# A helical minibinder against a RelE/ParE family toxin

A tryptophan, with its broad indole ring, is the landmark of this site on a type II toxin-antitoxin system RelE/ParE family toxin from Eubacteriales. It sits on a helix, with a strand and a second, partly charged helix nearby. The binder was a 94-residue helical miniprotein. All structures and binding effects described here are model predictions, and experiments might show otherwise.

Target sequence: MPDTQLVLLTPAWEDIDRISDLHLMLVGSRSAEEITDRLLDTISLLAEQPYMGALHPDAFLAQHQYRKLICGNYVCIYKVIGQTVYVYRIVDGRTDYPKLLR

Starting binder: SEEEKEELQERFEGILEHLEKVLRFTNSQANNFLKMPKSDRRAMRRFHRNQHALLRALEKAIEANGVEENKRKIEELEKQFEELDAELDRLAAQ

The two are predicted to dock like this:
């Protein structure tokens, strides 16, 4: 049984809360719930298919084995180390987020 | 009106489905709770606490609007939220 563990690091948990709060404030409670559900569903897929996200196209991030998985306007930045997926950040893909990971 | 109650029931059911999904996700992470650094544990518990507050707000809205069809689901979900809180407390106190 290939049991891949899924671990969210502190910034990833905080990112989910921040994104939910942003949607609540700008759109409404239904949007906050829907985006949270989509993020959790997307992240959960990594436990079954750890490599479904591509290596990050930024050369530095790719060298450090960061992968990205897209969820709408957001990007899940993660690594696979052993049998564990570590989710580092969930960020707006339209921002210069690779700078935050260097 | 009955139309207004049906619309509220649909909305409340959507919130319940959301909370069920969130709880399943958080429960799946509890298996790794002791392996987490303390900052990760706090972040996870903050997320869970925020979702529990949404459930409590839903409980109040259902009482205020007399939408009784959801009462059983809410009681079961509240129990599950409290059980997870208690489990995480026991793990943290090790």
């Amino acid at each position: 049984m290939p049991d891949t563990q899924l671990v969210l690091l502190t910034p990833a948990w905080e990112d989910i809360d921040r994104i939910s709060d942003l949607h609540l404030m700008l759109v409404g409670s239904r949007s906050a719930e829907e985006i949270t559900d989509r993020l959790l569903d997307t992240i959960s897929l990594l436990a079954e298919q750890p490599y479904m996200g591509a290596l990050h196209p930024d050369a530095f991030l790719a060298q450090h084995q960061y992968r990205k998985l897209i969820c709408g306007n957001y990007v899940c930045i993660y690594k696979v180390i052993g049998q564990t997926v570590y989710v580092y950040r969930i960020v707006d893909g339209r921002t210069d987020y690779p700078k935050l990971l260097r | 009106s009955e139309e207004e109650k049906e619309e509220l029931q649909e909305r409340f059911e959507g919130i319940l489905e959301h909370l069920e999904k969130v709880l399943r996700f958080t429960n799946s992470q509890a298996n790794n709770f002791l392996k987490m650094p303390k900052s990760d544990r706090r972040a996870m518990r903050r997320f869970h606490r925020n979702q529990h507050a949404l459930l409590r707000a839903l409980e109040k809205a259902i009482e205020a609007n007399g939408v009784e069809e959801n009462k059983r689901k809410i009681e079961e979900l509240e129990k599950q939220f409290e059980e997870l809180d208690a489990e995480l407390d026991r793990l943290a106190a090790q």

At the start, the binder's first helix ran from the target's charged residues R30, E33, D37 and D41 to its nonpolar L6 and L8. The second helix met target T10 and the tryptophan, W13. Each trial mutated the running best, initially this starting design.

## Trial 1: Q29V+N32S

Q29V+N32S left the predicted hold on the target tighter than in the starting design. On the first helix, binder Q29 had hydrogen-bonded to the backbone of target L6 and rested against W13, whereas valine only grazed them. Binder N32 had skimmed target Q5, L6 and V7, and serine formed a hydrogen bond to Q5. Elsewhere, binder S39 lost its side-chain bond to target T10, and binder F47 left target I16 and T36.

With more lost than gained, the contacts did not explain the result, and neither mutation could be credited alone. Both were carried forward.

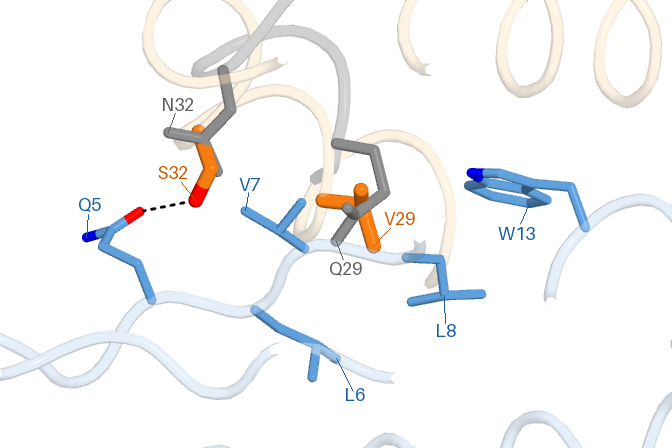
Q29V+N32S beside target Q5, L6, V7, L8 and W13, with old side chains in gray, new ones in orange and target residues in blue. Dashes in these pictures mark polar contacts in a single prediction; a bond that most other predictions lack is treated as absent in the text.

## Trial 2: G14E

Once G14E was introduced, the modelled interaction strengthened. Glycine in the binder's first helix had made no lasting contact, but glutamate formed a salt bridge with target R30. Binder F47 regained target T36, while binder S32 lost its bond to target Q5.

Since binder R11 lay close to target R30, a carboxylate may have eased the repulsion between the arginines. Glutamate also favors a helix more than glycine does. The mutation was kept.

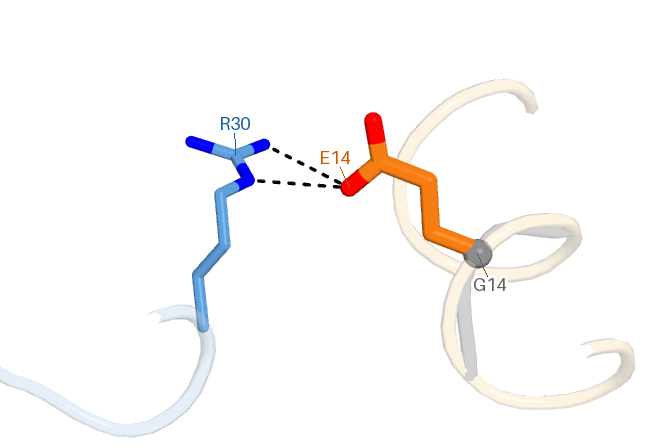
G14E on the binder, with target R30.

## Trial 3: S39D

S39D was likely a wash, by prediction. At this position on the binder's second helix, both serine and aspartate hydrogen-bonded to target T10 through their backbone. A main-chain bond can survive a change of side chain, which probably explained the tolerance. The running best retained serine.

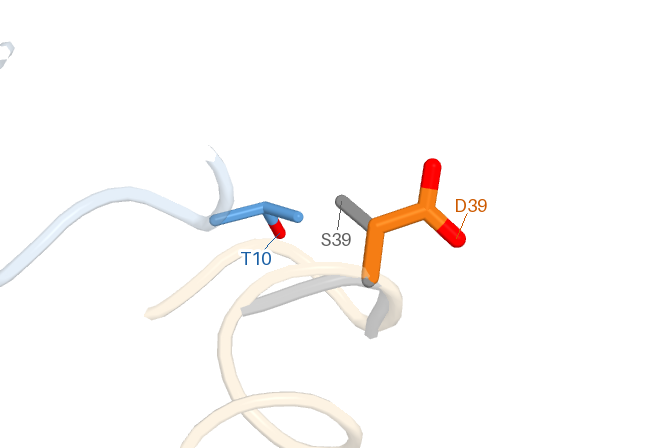
S39D on the binder, with target T10.

## Trial 4: R11N+H18K+N50Y

The R11N+H18K+N50Y mutant was predicted to bind far less avidly than the running best. It could not be placed on the target with confidence, so its new contacts were unknown.

Binder R11 had supplied a salt bridge to target E33 and a hydrogen bond to S29. Binder H18 had lain against target E33, T36 and D37, hydrogen-bonding to the last. Binder N50, on the second helix, had only brushed target D17. Disturbing two well-connected residues of the first helix was a plausible cause, though the mutations could not be judged separately. All were discarded.

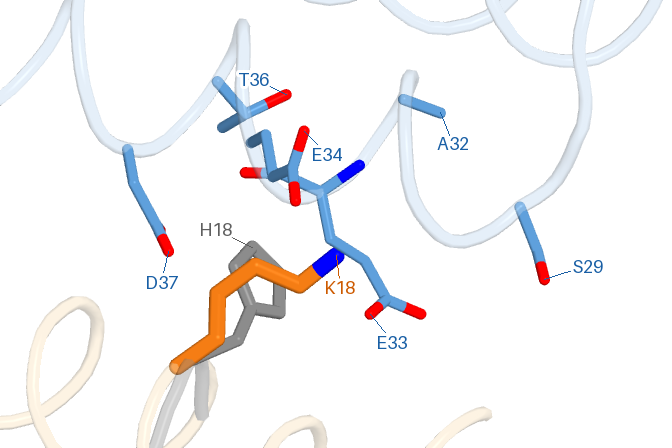
H18K, with the variant overlaid on the earlier design's pose, beside target S29, A32, E33, E34, T36 and D37.

## Trial 5: K35I

K35I made the computed grip much tighter than that of the running best. Lysine at the end of the binder's first helix had scarcely reached target Q5, whereas isoleucine packed against the strand residues V7 and T84. Binder M36 joined it on target V7, binder S32 bonded to the backbone of target L6, and binder V22 met target L40. A few contacts lapsed, including that of binder F25 with target L6.

A branched hydrocarbon probably suited the valine and threonine surface better than a flexible, charged chain did. Isoleucine was carried forward.

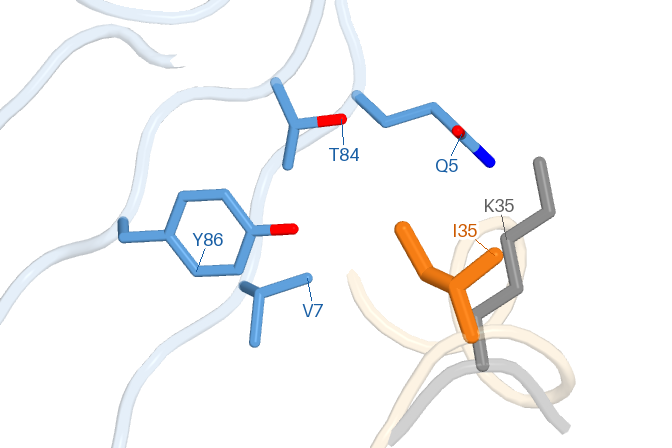
K35I among target Q5, V7, T84 and Y86.

## Trial 6: N70I

With N70I in place, the predicted interaction weakened sharply. Neither residue at this position on the binder's third helix made steady contact with the target. Binder V22 and V29 lost their packing against target L40 and L6, respectively, but that hardly accounted for so large an effect. An influence on the binder's own fold was possible, though not shown. Asparagine stayed.

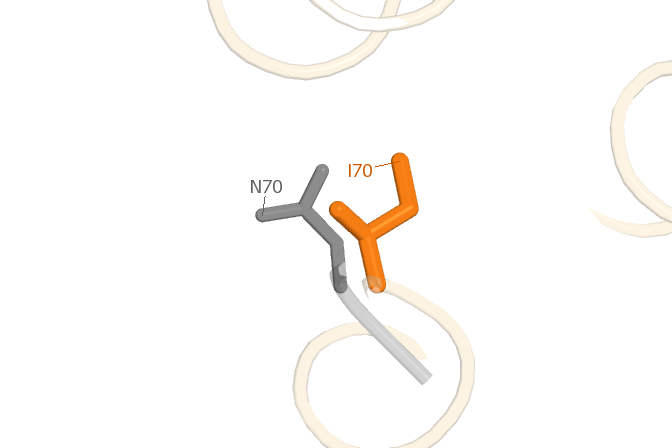
N70I on the binder, with no target residue near enough to draw.

## Trial 7: R11T

R11T was likely a major setback for modelled binding, and no reliable bound arrangement emerged. Binder R11 had stretched from the first helix to pair with target E33, bond to S29 and lie against R30, despite their like charge.

Threonine has neither the reach nor the charge to replace it. This single mutation suggested that losing arginine could have been enough to spoil trial 4, where asparagine was also short and neutral. Arginine was retained.

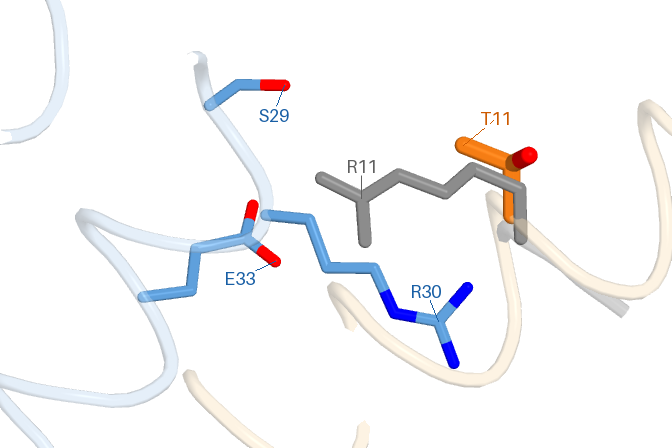
R11T beside target S29, R30 and E33.

## Trial 8: M44F

The M44F mutant was expected to bind more avidly than the running best. Methionine and phenylalanine both packed against target W13 from the binder's second helix, but a rigid aromatic ring may have matched the indole better.

Binder N31 also gained a backbone hydrogen bond to target Q5, and binder F47 reached target L40. Binder V22 and V29 lost the same contacts as in trial 6, further suggesting that those losses had not decided that outcome. Phenylalanine was kept.

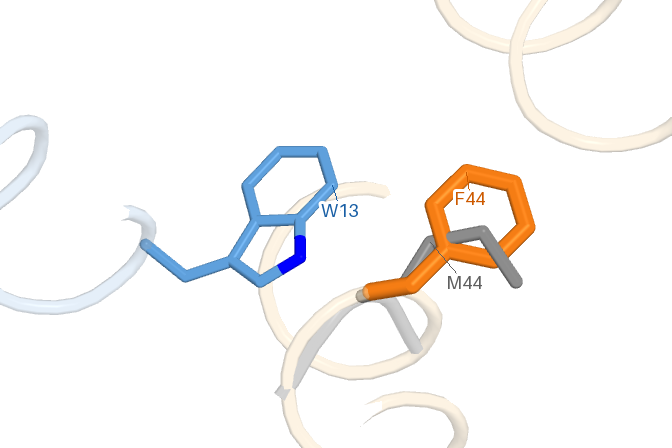
M44F on the binder, with target W13.

## Trial 9: F25D

F25D left the predicted hold far looser than that of the running best. From the first helix, binder F25 had nestled among target L8, W13, L40 and I43. With aspartate, the position of the binder became uncertain.

The mutation removed a large nonpolar surface and offered a charge to a hydrophobic patch, where shedding water would be costly. Either change could have undone the interface. Phenylalanine remained.

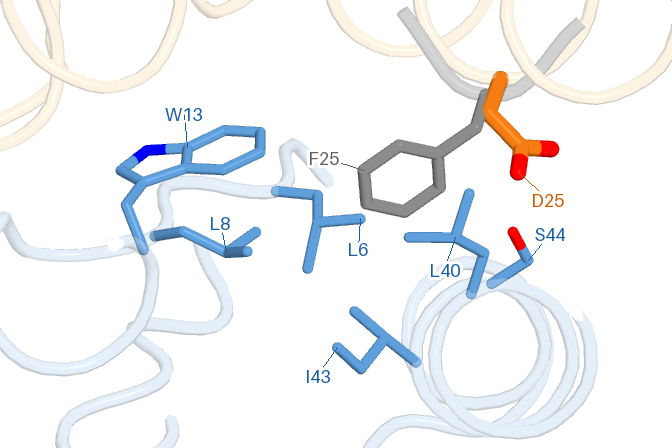
F25D, with the variant superimposed on the earlier design's pose, beside target L6, L8, W13, L40, I43 and S44.

## Trial 10: E59L

After E59L was introduced, the computed interaction persisted essentially unaltered. Neither glutamate nor leucine at this position on the binder's second helix engaged the target, which probably explained the indifference. Binder M36 slipped off target V7 without evident cost. The mutation was not adopted.

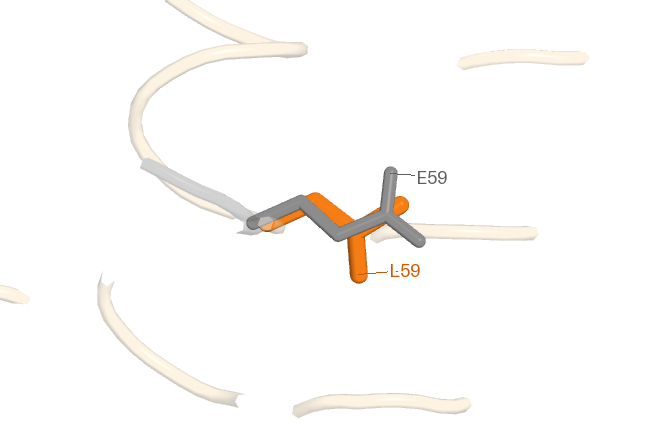
E59L on the binder, with no target residue close enough to show.

## Trial 11: I35Q

I35Q was likely a setback for predicted binding. Binder I35 had packed against target Q5, V7 and T84. Glutamine instead hydrogen-bonded to Q5 and T84, and binder F47 lost target L40.

Exposed hydrogen bonds often gain little because water offers the same partners. With both lysine and glutamine faring worse than isoleucine, nonpolar packing appeared to be what this spot rewarded. Isoleucine stayed.

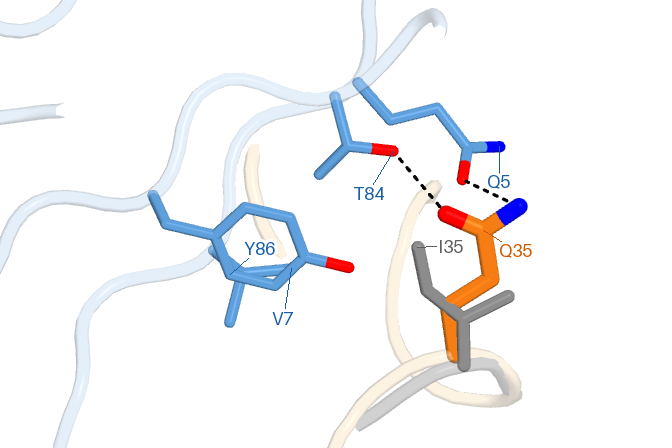
I35Q among target Q5, V7, T84 and Y86.

## Trial 12: H18L+S32L

The H18L+S32L mutant was predicted to bind much less avidly than the running best, and its placement was too uncertain to assign contacts. On the first helix, binder H18 had bonded to target D37, and binder S32 to the backbone of target L6.

A leucine side chain can form neither bond, and it might have crowded the space that serine occupied. Both variants lacking H18 had now fared badly, but each carried other mutations, so its own importance remained unproven. The pair was dropped.

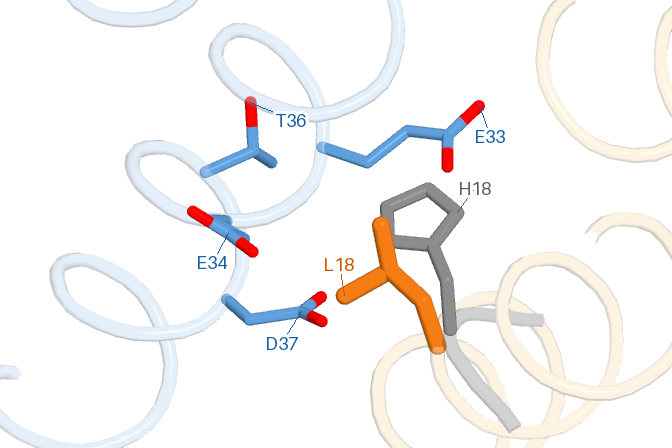
H18L, with the variant laid over the earlier design's pose, beside target E33, E34, T36 and D37.

## Trial 13: M36Y

M36Y loosened the modelled hold relative to the running best. Methionine in the loop after the binder's first helix had packed on target V7. Tyrosine preserved that contact and added a hydrogen bond to target Y86, while binder V29 and F47 gained packing elsewhere.

However, binder N31 and S32 lost their bonds to target Q5 and L6, and binder I35 left target V7. The bulkier ring may have displaced its neighbors from the strand. Methionine was retained.

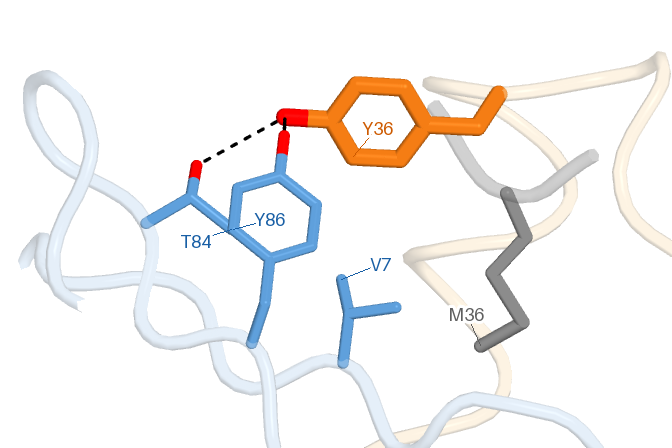
M36Y beside target V7, T84 and Y86.

## Trial 14: S39T+D40M

Once S39T+D40M was introduced, the predicted interaction weakened greatly. On the binder's second helix, T39 kept the backbone bond to target T10 and added a side-chain bond. Binder M40 still packed on target L9 but lacked aspartate's hydrogen bonds to the backbone and side chain of T10. Binder N31 lost its bond to target Q5, and binder I35 lost target Q5 and T84.

Given the earlier tolerance at position 39, loss of the carboxylate was the likelier cause, although it was not tested alone. Neither mutation was kept.

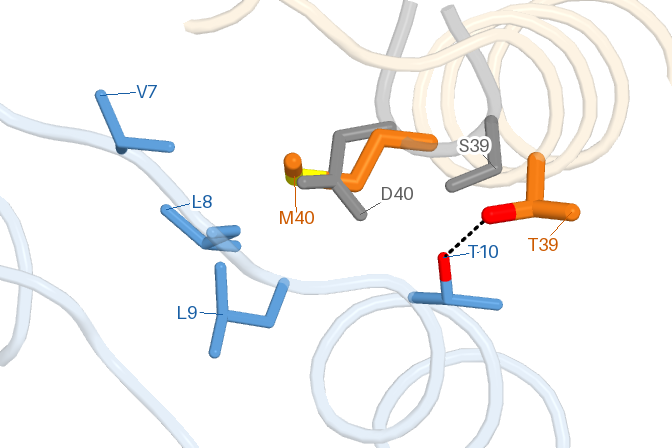
S39T+D40M beside target V7, L8, L9 and T10.

## Trial 15: S28L+P37T+A64E

S28L+P37T+A64E was likely an improvement in computed binding. Binder S28, on the first helix, had made no steady contact, whereas leucine packed against target L6, S44 and A47. Binder positions 37, in the loop, and 64, on the second helix, stayed clear of the target. Binder S39 and D40 each recovered a hydrogen bond to target T10.

Leucine plausibly extended the hydrophobic patch beside binder F25, but indirect help from the other mutations could not be excluded. All three were carried forward.

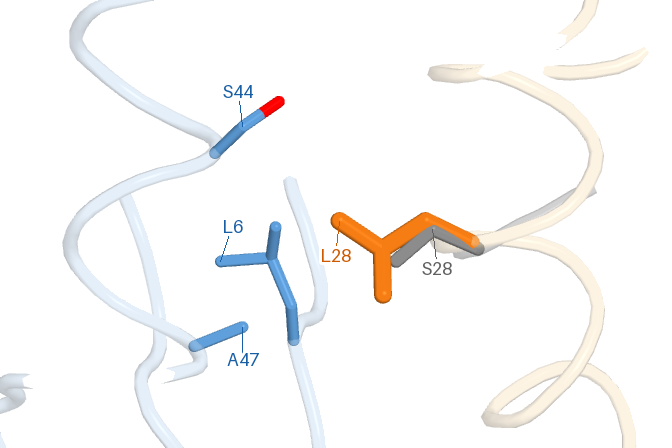
S28L beside target L6, S44 and A47.

## Trial 16: K21E

The K21E mutant was expected to bind about as well as the running best. Binder K21, on the first helix, had formed a salt bridge with target D41. Glutamate put a like charge there instead, while still resting on target D37. The contacts did not explain this tolerance, though water may have screened the charges. Lysine remained.

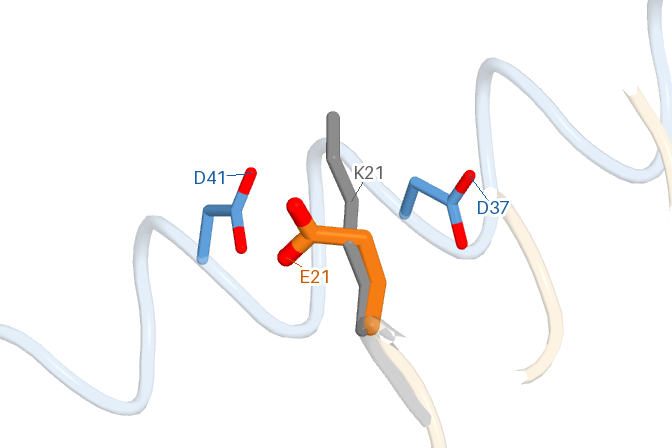
K21E beside target D37 and D41.

## The final design

The best design came from trial 15 and carried G14E, S28L, Q29V, N32S, K35I, P37T, M44F and A64E. Its interface was modelled with confidence, and its predicted binding was far better than at the start.

Final binder: SEEEKEELQERFEEILEHLEKVLRFTNLVANSFLIMTKSDRRAFRRFHRNQHALLRALEKAIEENGVEENKRKIEELEKQFEELDAELDRLAAQ

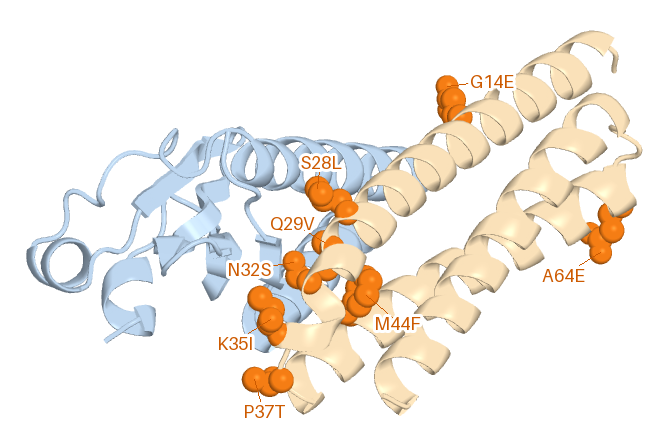
The final complex, with the target in pale blue, the binder in pale orange and side chains that differ from the start as orange spheres.

## What the target asks of a binder

The predictions favored a nonpolar center: binder F25 among target L8, W13, L40 and I43, with binder F44 and F47 against target W13. They also favored branched hydrocarbon at binder position 35, on target V7 and T84, and less certainly leucine at 28.

Around that center, they favored binder R11 facing target E33 and binder E14 facing target R30. The hydrogen bonds of binder H18, S32 and D40 appeared worth preserving, although these residues were changed only in combination. Binder positions 21, 39 and 59 tolerated the replacements tried.

The predictions argued against a short neutral residue at binder position 11, a carboxylate at 25, polar chains at 35, tyrosine at 36 and isoleucine at the remote position 70. An added hydrogen bond was a poor bargain when it cost the nonpolar packing along the target's strand.